# Side-chain changes in a nanobody against fluorescence recovery protein

The starting design is a nanobody modelled with all three CDR loops against the cyanobacterial fluorescence recovery protein. Every structure and effect described here is predicted, and none is measured.

Target: MMQVSEITWTETEKEIAQQAFKKAYDREIMALIDYVQDQSDKIAKIEDVWYLHDFLSARRHQIDGKYDYRYSVLLFVFAQLLKEGWLYLEDIQGLEREKVSKISALSRM

Starting design: QVQLQQSGGGLVQAGGSLRLSCAASGRTYGIVYTGWFRQAPGKEREFVGGIKRSRGITTYADSVRGRFTISRDDAKATVYLQMNSLKPEDTAVYYCATSHEASGPTSVTRYGIWGQGTQVTVSS

Modelled complex:
């Protein structure tokens, strides 16, 4: 009998998951860096500086909480990253078909 | 979380011009690159050009270089495709799409959010 709460990851799947996680993280960090560069060019008043500070503080907090590499929650982490567009389905195609299907389904919730 | 609303398009005679708009709404900080694609009947969607958010660097497919210009209005979160010297072979459904990748990717699989498409028809 299949137990949804008992999810196993093969060594090959762990490698795929680690790379997928890193790719999504790198994409989000690169987008953040690009945003900082863009906003810095538009600073004219001190309020623009404080806005950027507050934005970065919130984003740092969000990112630190979202990128949680524990296998017990990793399917949910990937679903969130897929929903937000940082992770592509092609990044995880090497995972067991059932895992990919569950991640995809969760991303639509 | 991000939505792209396209506008513009229509019927124009060869040699004419049109401007397409792609307005983004929602949480846009992750939009690093905006690309334009087009799809003629019976053909695959092909890259037309795009614009990077920082510094506004543009890239164009060879088939449209010199005729099409991409610009933006940051206050309206809108990217434009100005199409000049239109030819019948430019007839297609045009799509805007966004990517987190700054490299100017030309593959449709690198774009996560797509506009609804707008028809451009160029008559002889």

Numbering is sequential along each chain, without an antibody scheme. In CDR1, Tyr29 lies against target Tyr35, Phe55, Arg59 and Trp86 and hydrogen-bonds to target Glu28. In CDR2, Arg53 and Ser54 engage target Asp34, while framework Asp74 pairs with target Lys42. In CDR3, His100 rests on target Gly85 and Trp86, and Arg110 forms a salt bridge with target Glu90.

## 1. Binder positions 53 and 100

After changing arginine 53 to leucine and histidine 100 to tyrosine, predicted affinity falls sharply relative to the starting design. The mutant cannot be placed reliably. Leucine cannot reproduce Arg53's salt bridge to target Asp34 or its hydrogen bond to the target Ala31 backbone, though the larger ring at 100 may also contribute.

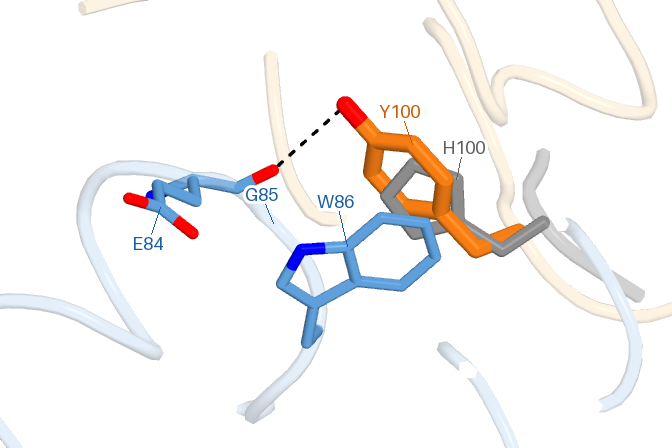
Histidine 100 to tyrosine near target Glu84, Gly85 and Trp86, with the old side chain gray, the new one orange and target residues blue. These views use one predicted model apiece and draw its polar contacts as dashes; the text counts only contacts that most of the models share.

## 2. Binder positions 30 and 32

With glycine 30 to glutamate and valine 32 to isoleucine, the modelled complex is likely much looser than the starting one. No dependable pose emerges. Gly30 grazed target Ala31 and Trp86, and Val32 sat against target Ala31 and Asp34, so larger side chains may crowd this area.

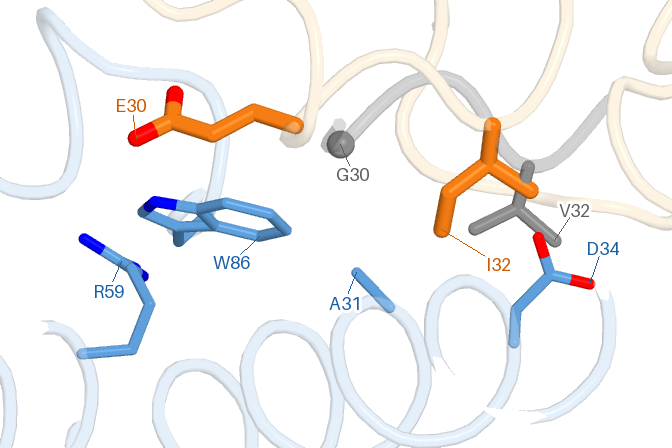
Glycine 30 to glutamate and valine 32 to isoleucine near target Ala31, Asp34 and Trp86.

## 3. Binder positions 100 and 110

For histidine 100 to proline with arginine 110 to asparagine, computed binding strength seems higher than at the start. Pro100 gives up a hydrogen bond to the target Gly85 backbone but nestles against target Arg27 and Trp86. Asn110 loses the salt bridge to target Glu90, but also removes a positive charge near target Arg27, which now pairs with binder Glu101. Either change could be responsible, and both carry forward.

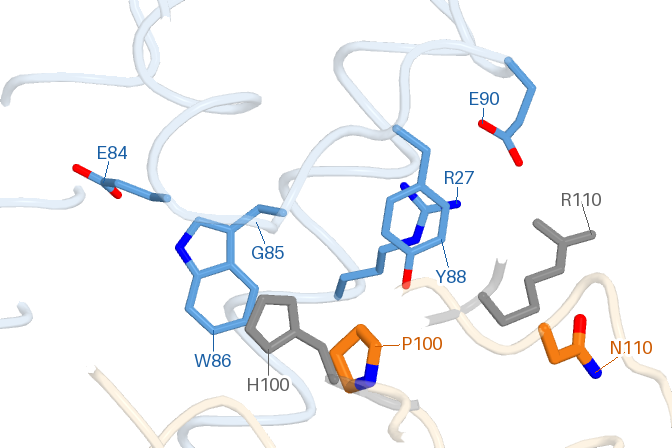
Histidine 100 to proline and arginine 110 to asparagine near target Arg27, Trp86, Tyr88 and Glu90.

## 4. Binder positions 52 and 53

Predicted binding with lysine 52 to serine and arginine 53 to isoleucine worsens greatly against the best design so far. Both original residues formed salt bridges with target Asp34. The nanobody now sits differently, with Ser52 only brushing that aspartate and Ile53 disengaged, suggesting that these charges help anchor CDR2.

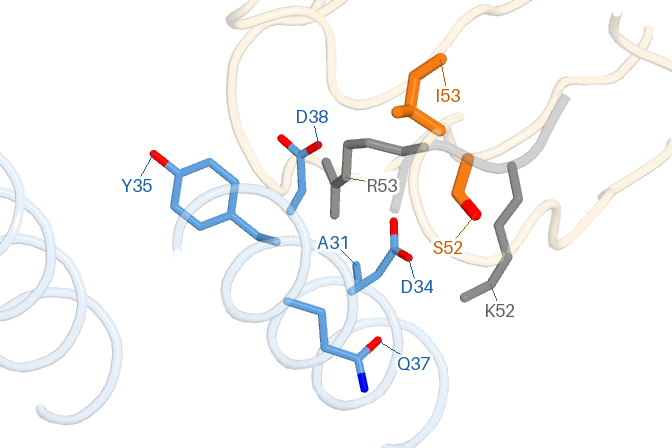
Lysine 52 to serine and arginine 53 to isoleucine near target Asp34, Tyr35 and Asp38.

## 5. Binder positions 32 and 100

Upon changing valine 32 to serine and proline 100 to threonine, the complex is expected to form much less readily. Its arrangement is uncertain. Both changes put hydroxyl groups where nonpolar side chains met the target, at its Ala31 and Trp86 respectively, which may weaken packing.

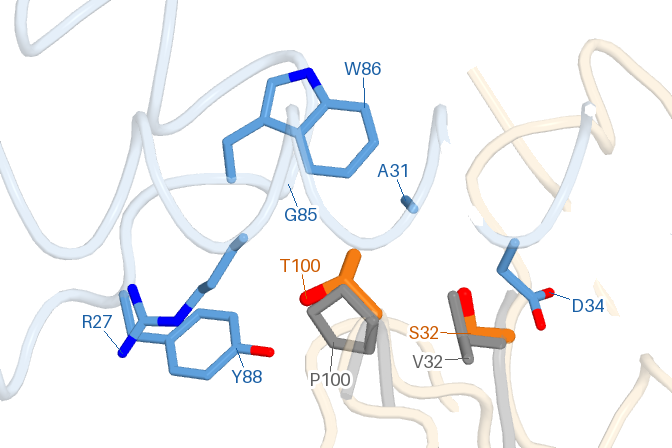
Valine 32 to serine and proline 100 to threonine near target Arg27, Ala31 and Trp86.

## 6. Binder positions 29 and 53

Computed scoring places tyrosine 29 to arginine with arginine 53 to phenylalanine far below the best design so far. No trustworthy pose results. Arg29 would bring positive charge toward target Arg59, and Phe53 cannot pair with target Asp34; either could be costly.

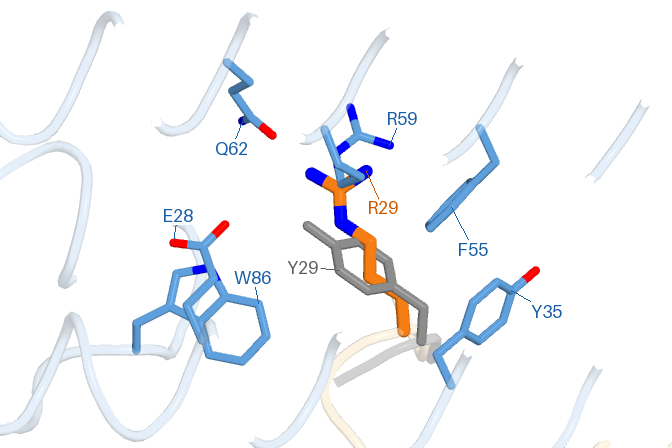
Tyrosine 29 to arginine, laid onto the earlier pose, near target Tyr35, Phe55 and Arg59.

## 7. Binder positions 29 and 100

Following tyrosine 29 to tryptophan and proline 100 to tyrosine, predicted affinity decreases. Trp29 keeps the tyrosine's contacts and adds target Ala31 and Leu32. Tyr100 still meets target Arg27 but loses target Trp86, a loss that may outweigh the broader packing at 29.

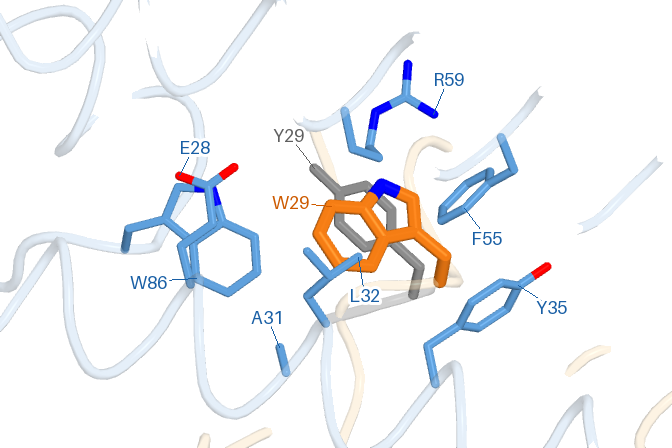
Tyrosine 29 to tryptophan near target Leu32, Tyr35, Phe55 and Trp86.

## 8. Binder positions 53 and 100

The modelled complex bearing arginine 53 to leucine and proline 100 to leucine is likely far looser than with the best design so far. Its geometry is unresolved. The charge facing target Asp34 is again missing, although losing proline's rigid ring beside target Trp86 could also matter.

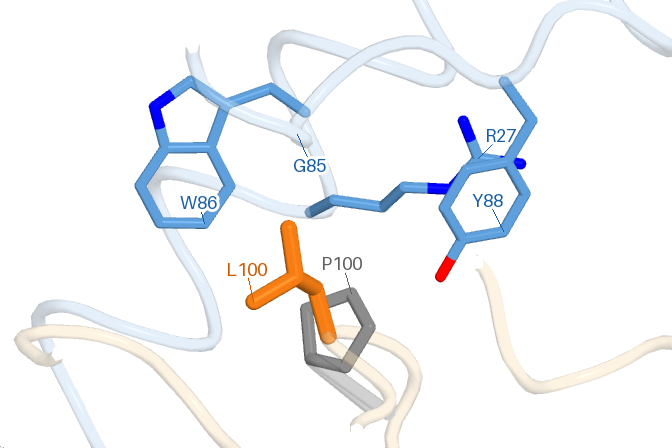
Proline 100 to leucine near target Arg27, Trp86 and Tyr88.

## 9. Binder positions 29 and 110

Predicted binding strength for tyrosine 29 to aspartate with asparagine 110 to arginine seems higher than for the best design so far. Asp29 leaves target Trp86 but keeps target Tyr35 and Phe55 and forms a salt bridge with target Arg59. Where Asn110 skimmed target Tyr88, Arg110 lies against it, makes a backbone hydrogen bond to it and pairs with target Glu90. Charge matching plausibly offsets the salt bridges lost by binder Lys52 and Glu101. Both changes are kept.

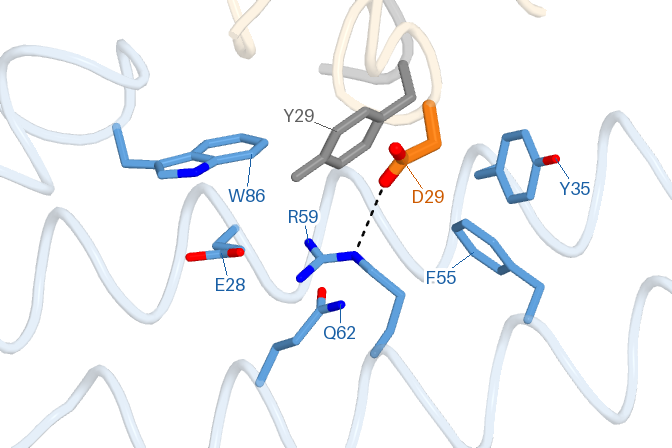
Tyrosine 29 to aspartate near target Tyr35, Phe55 and Arg59.

## 10. Binder positions 29 and 110

Modelled binding with aspartate 29 to asparagine and arginine 110 to aspartate worsens severely. The mutant has no reliable placement. Neither new residue can preserve its predecessor's salt bridge: Asn29 offers target Arg59 no charge, and Asp110 shares the charge of target Glu90.

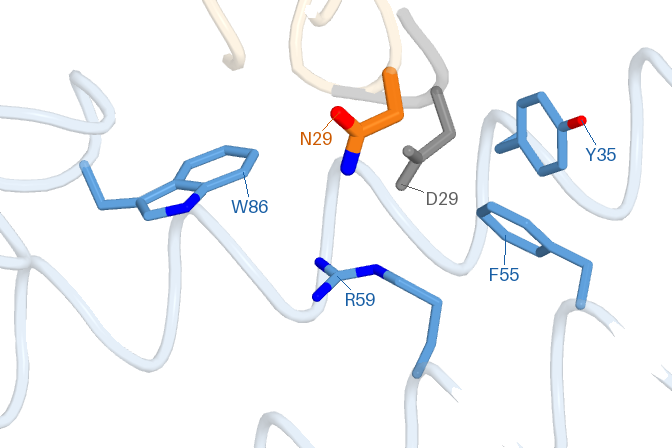
Aspartate 29 to asparagine near target Tyr35, Phe55 and Arg59.

## 11. Binder positions 54 and 110

With serine 54 to glycine and arginine 110 to aspartate, the complex is predicted to form less readily. Gly54 loses the hydrogen bond to target Asp34. Asp110 retains the backbone bond to target Tyr88 but neither the packing there nor the salt bridge to target Glu90. Binder Lys52 regains target Asp34, apparently without compensating.

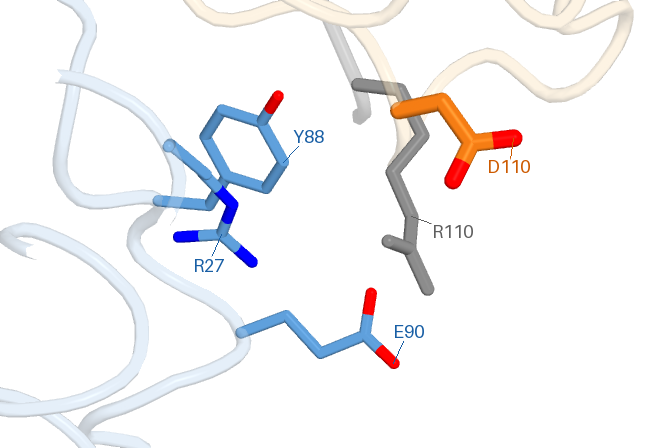
Arginine 110 to aspartate near target Arg27, Tyr88 and Glu90.

## 12. Binder positions 30 and 106

Computed scoring puts glycine 30 to serine with threonine 106 to aspartate below the best design so far. Ser30 meets target Trp86 more fully than glycine did, and position 106 has no lasting contact in either form. Although salt bridges appear elsewhere, Pro100 leaves target Arg27 and Arg110 loses its backbone bond to target Tyr88, suggesting a disturbed CDR3.

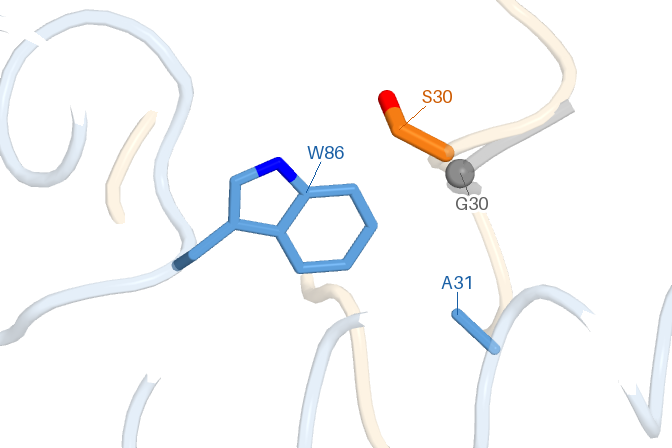
Glycine 30 to serine near target Ala31 and Trp86.

## 13. Binder positions 30 and 108

After glycine 30 to serine and valine 108 to alanine, predicted affinity increases. Ser30 again rests on target Trp86, and binder Ile113 gains contact with target Gly85. Neither residue at 108 steadily touches the target. The contrast with the previous mutant points to indirect effects of position 106, 108 or both, which the contacts do not resolve. Both changes carry forward.

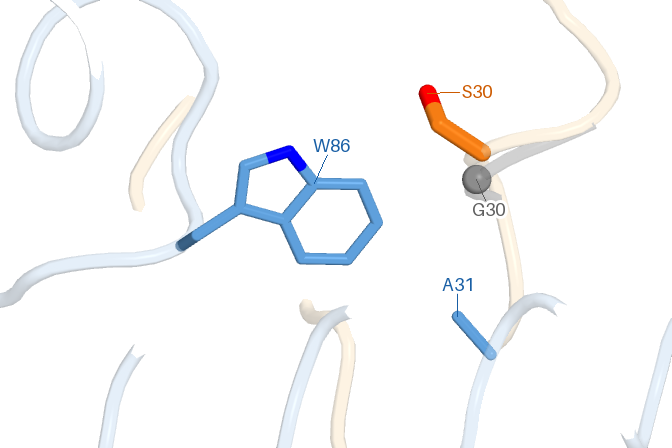
Glycine 30 to serine beside target Ala31 and Trp86.

## 14. Binder positions 110 and 112

With arginine 110 to tyrosine and glycine 112 to tyrosine, the modelled complex is likely much looser. The pose shifts: Tyr110 abandons target Tyr88 and Glu90, while Tyr112 settles against target Tyr88. Pro100 loses target Trp86 and Tyr88, so the added rings may displace CDR3.

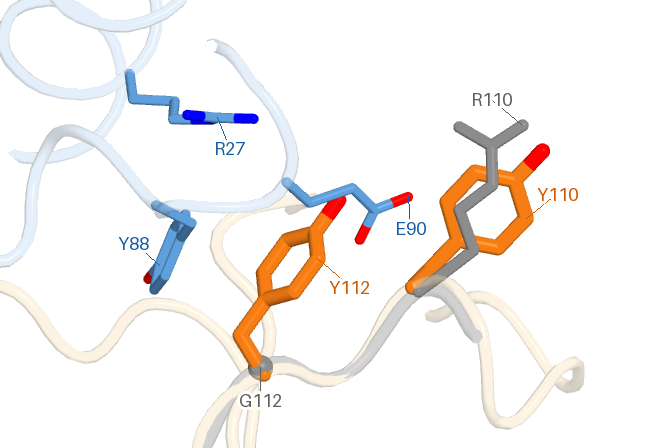
Arginine 110 to tyrosine and glycine 112 to tyrosine near target Tyr88 and Glu90, with the old binder laid onto the new pose.

## 15. Binder positions 27 and 53

Computed binding strength for arginine 27 to serine with arginine 53 to lysine seems lower than for the best design so far. Ser27 removes a like charge near target Arg59 and Lys66, but also a salt bridge to target Glu28. The pose moves and Lys53 holds none of arginine's contacts, hinting that positive charge alone is insufficient there.

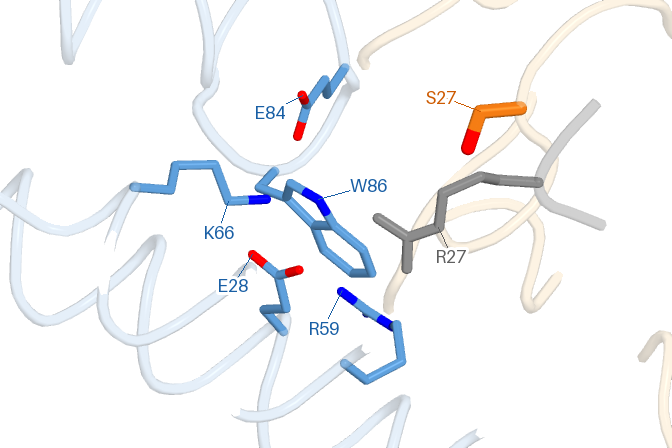
Arginine 27 to serine near target Glu28, Arg59 and Lys66.

## 16. Binder positions 29 and 110

Predicted binding with aspartate 29 to tyrosine and arginine 110 to serine worsens greatly. Tyr29 adds contact with target Leu32 and Trp86, while Ser110 keeps only the backbone bond to target Tyr88. The extra packing apparently cannot replace the salt bridges to target Arg59 and Glu90.

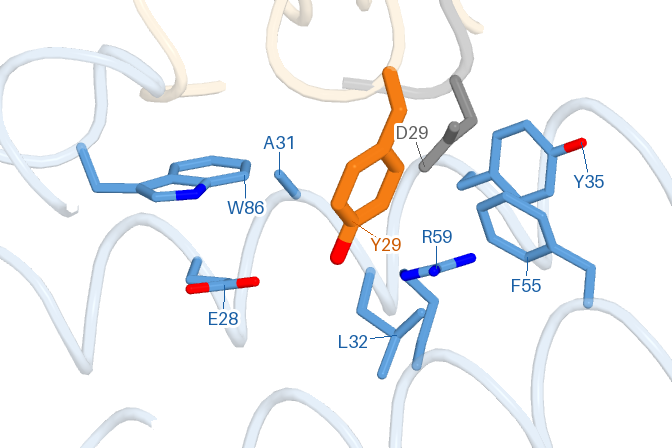
Aspartate 29 to tyrosine near target Leu32, Tyr35, Arg59 and Trp86.

## 17. Binder position 54

Upon changing serine 54 to arginine, the complex is expected to form more readily. Serine hydrogen-bonded to target Asp34. Arginine extends along target Asp34, Gln37 and Asp38, hydrogen-bonds to that glutamine and forms a salt bridge with target Asp41. Its length and charge appear to suit this acidic helix, and the change is kept.

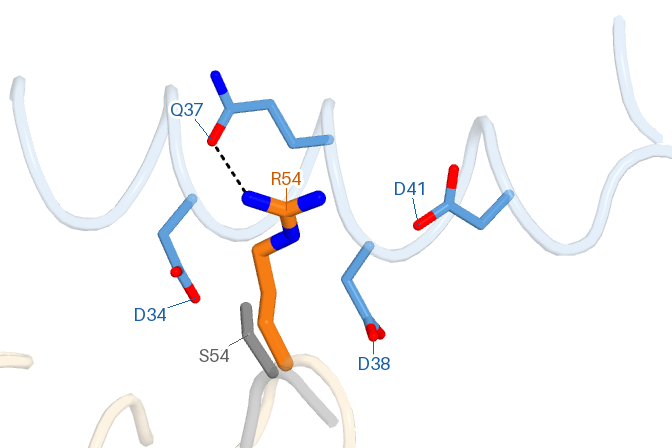
Serine 54 to arginine near target Asp34, Gln37, Asp38 and Asp41.

## 18. Binder position 32

Computed scoring places valine 32 to isoleucine below the best design so far. Isoleucine keeps contact with target Ala31 and adds target Asp34. Extra nonpolar bulk beside a carboxylate may be unfavorable, but the contacts alone do not explain the decline.

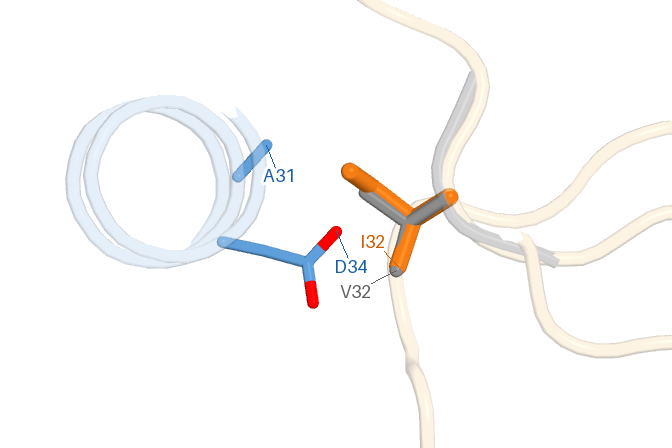
Valine 32 to isoleucine near target Ala31 and Asp34.

## 19. Binder position 54

Following arginine 54 to glycine, predicted affinity decreases. Glycine only grazes target Asp38, losing the bonds to target Gln37 and Asp41. Binder Lys52 recovers its salt bridge to target Asp34, yet the net loss supports a direct contribution from Arg54.

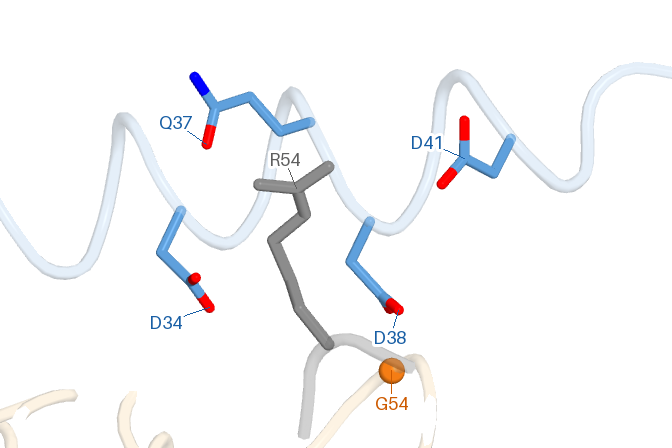
Arginine 54 to glycine near target Asp34, Gln37, Asp38 and Asp41.

## What the predictions favor

The best design overall is mutant 17, with a confidently modelled interface and predicted binding far stronger than at the start. It carries tyrosine 29 to aspartate, glycine 30 to serine, serine 54 to arginine, histidine 100 to proline and valine 108 to alanine.

Final design: QVQLQQSGGGLVQAGGSLRLSCAASGRTDSIVYTGWFRQAPGKEREFVGGIKRRRGITTYADSVRGRFTISRDDAKATVYLQMNSLKPEDTAVYYCATSPEASGPTSATRYGIWGQGTQVTVSS

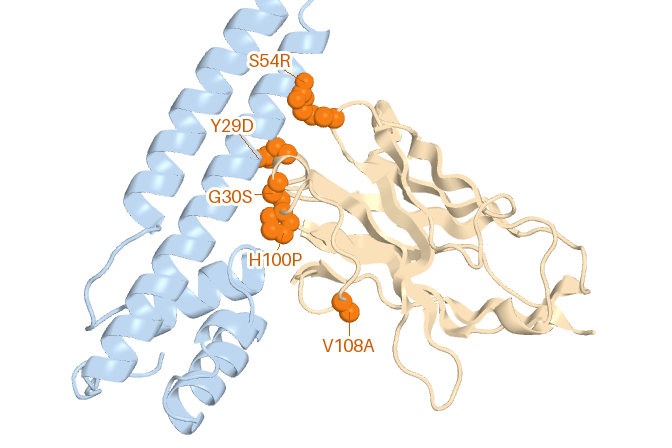
The final complex, with the target pale blue, the binder pale orange and side chains that differ from the start as orange spheres.

The predictions favor matched charges around compact packing. The acidic helix carrying target Asp34, Asp38 and Asp41 suits arginines at binder positions 53 and 54. Target Arg59 suits Asp29, while target Tyr88 and Glu90 suit Arg110, at least alongside Asp29. Between these sites, small residues are preferred: Val32 against target Ala31, and Ser30 and Pro100 against target Trp86.

The predictions argue against replacing Arg53, even with lysine, enlarging Val32, adding aromatic bulk to CDR3 or trading salt bridges for broader packing. Only the preferences at 32 and 54 rest on isolated changes; the others are inferred from pairs.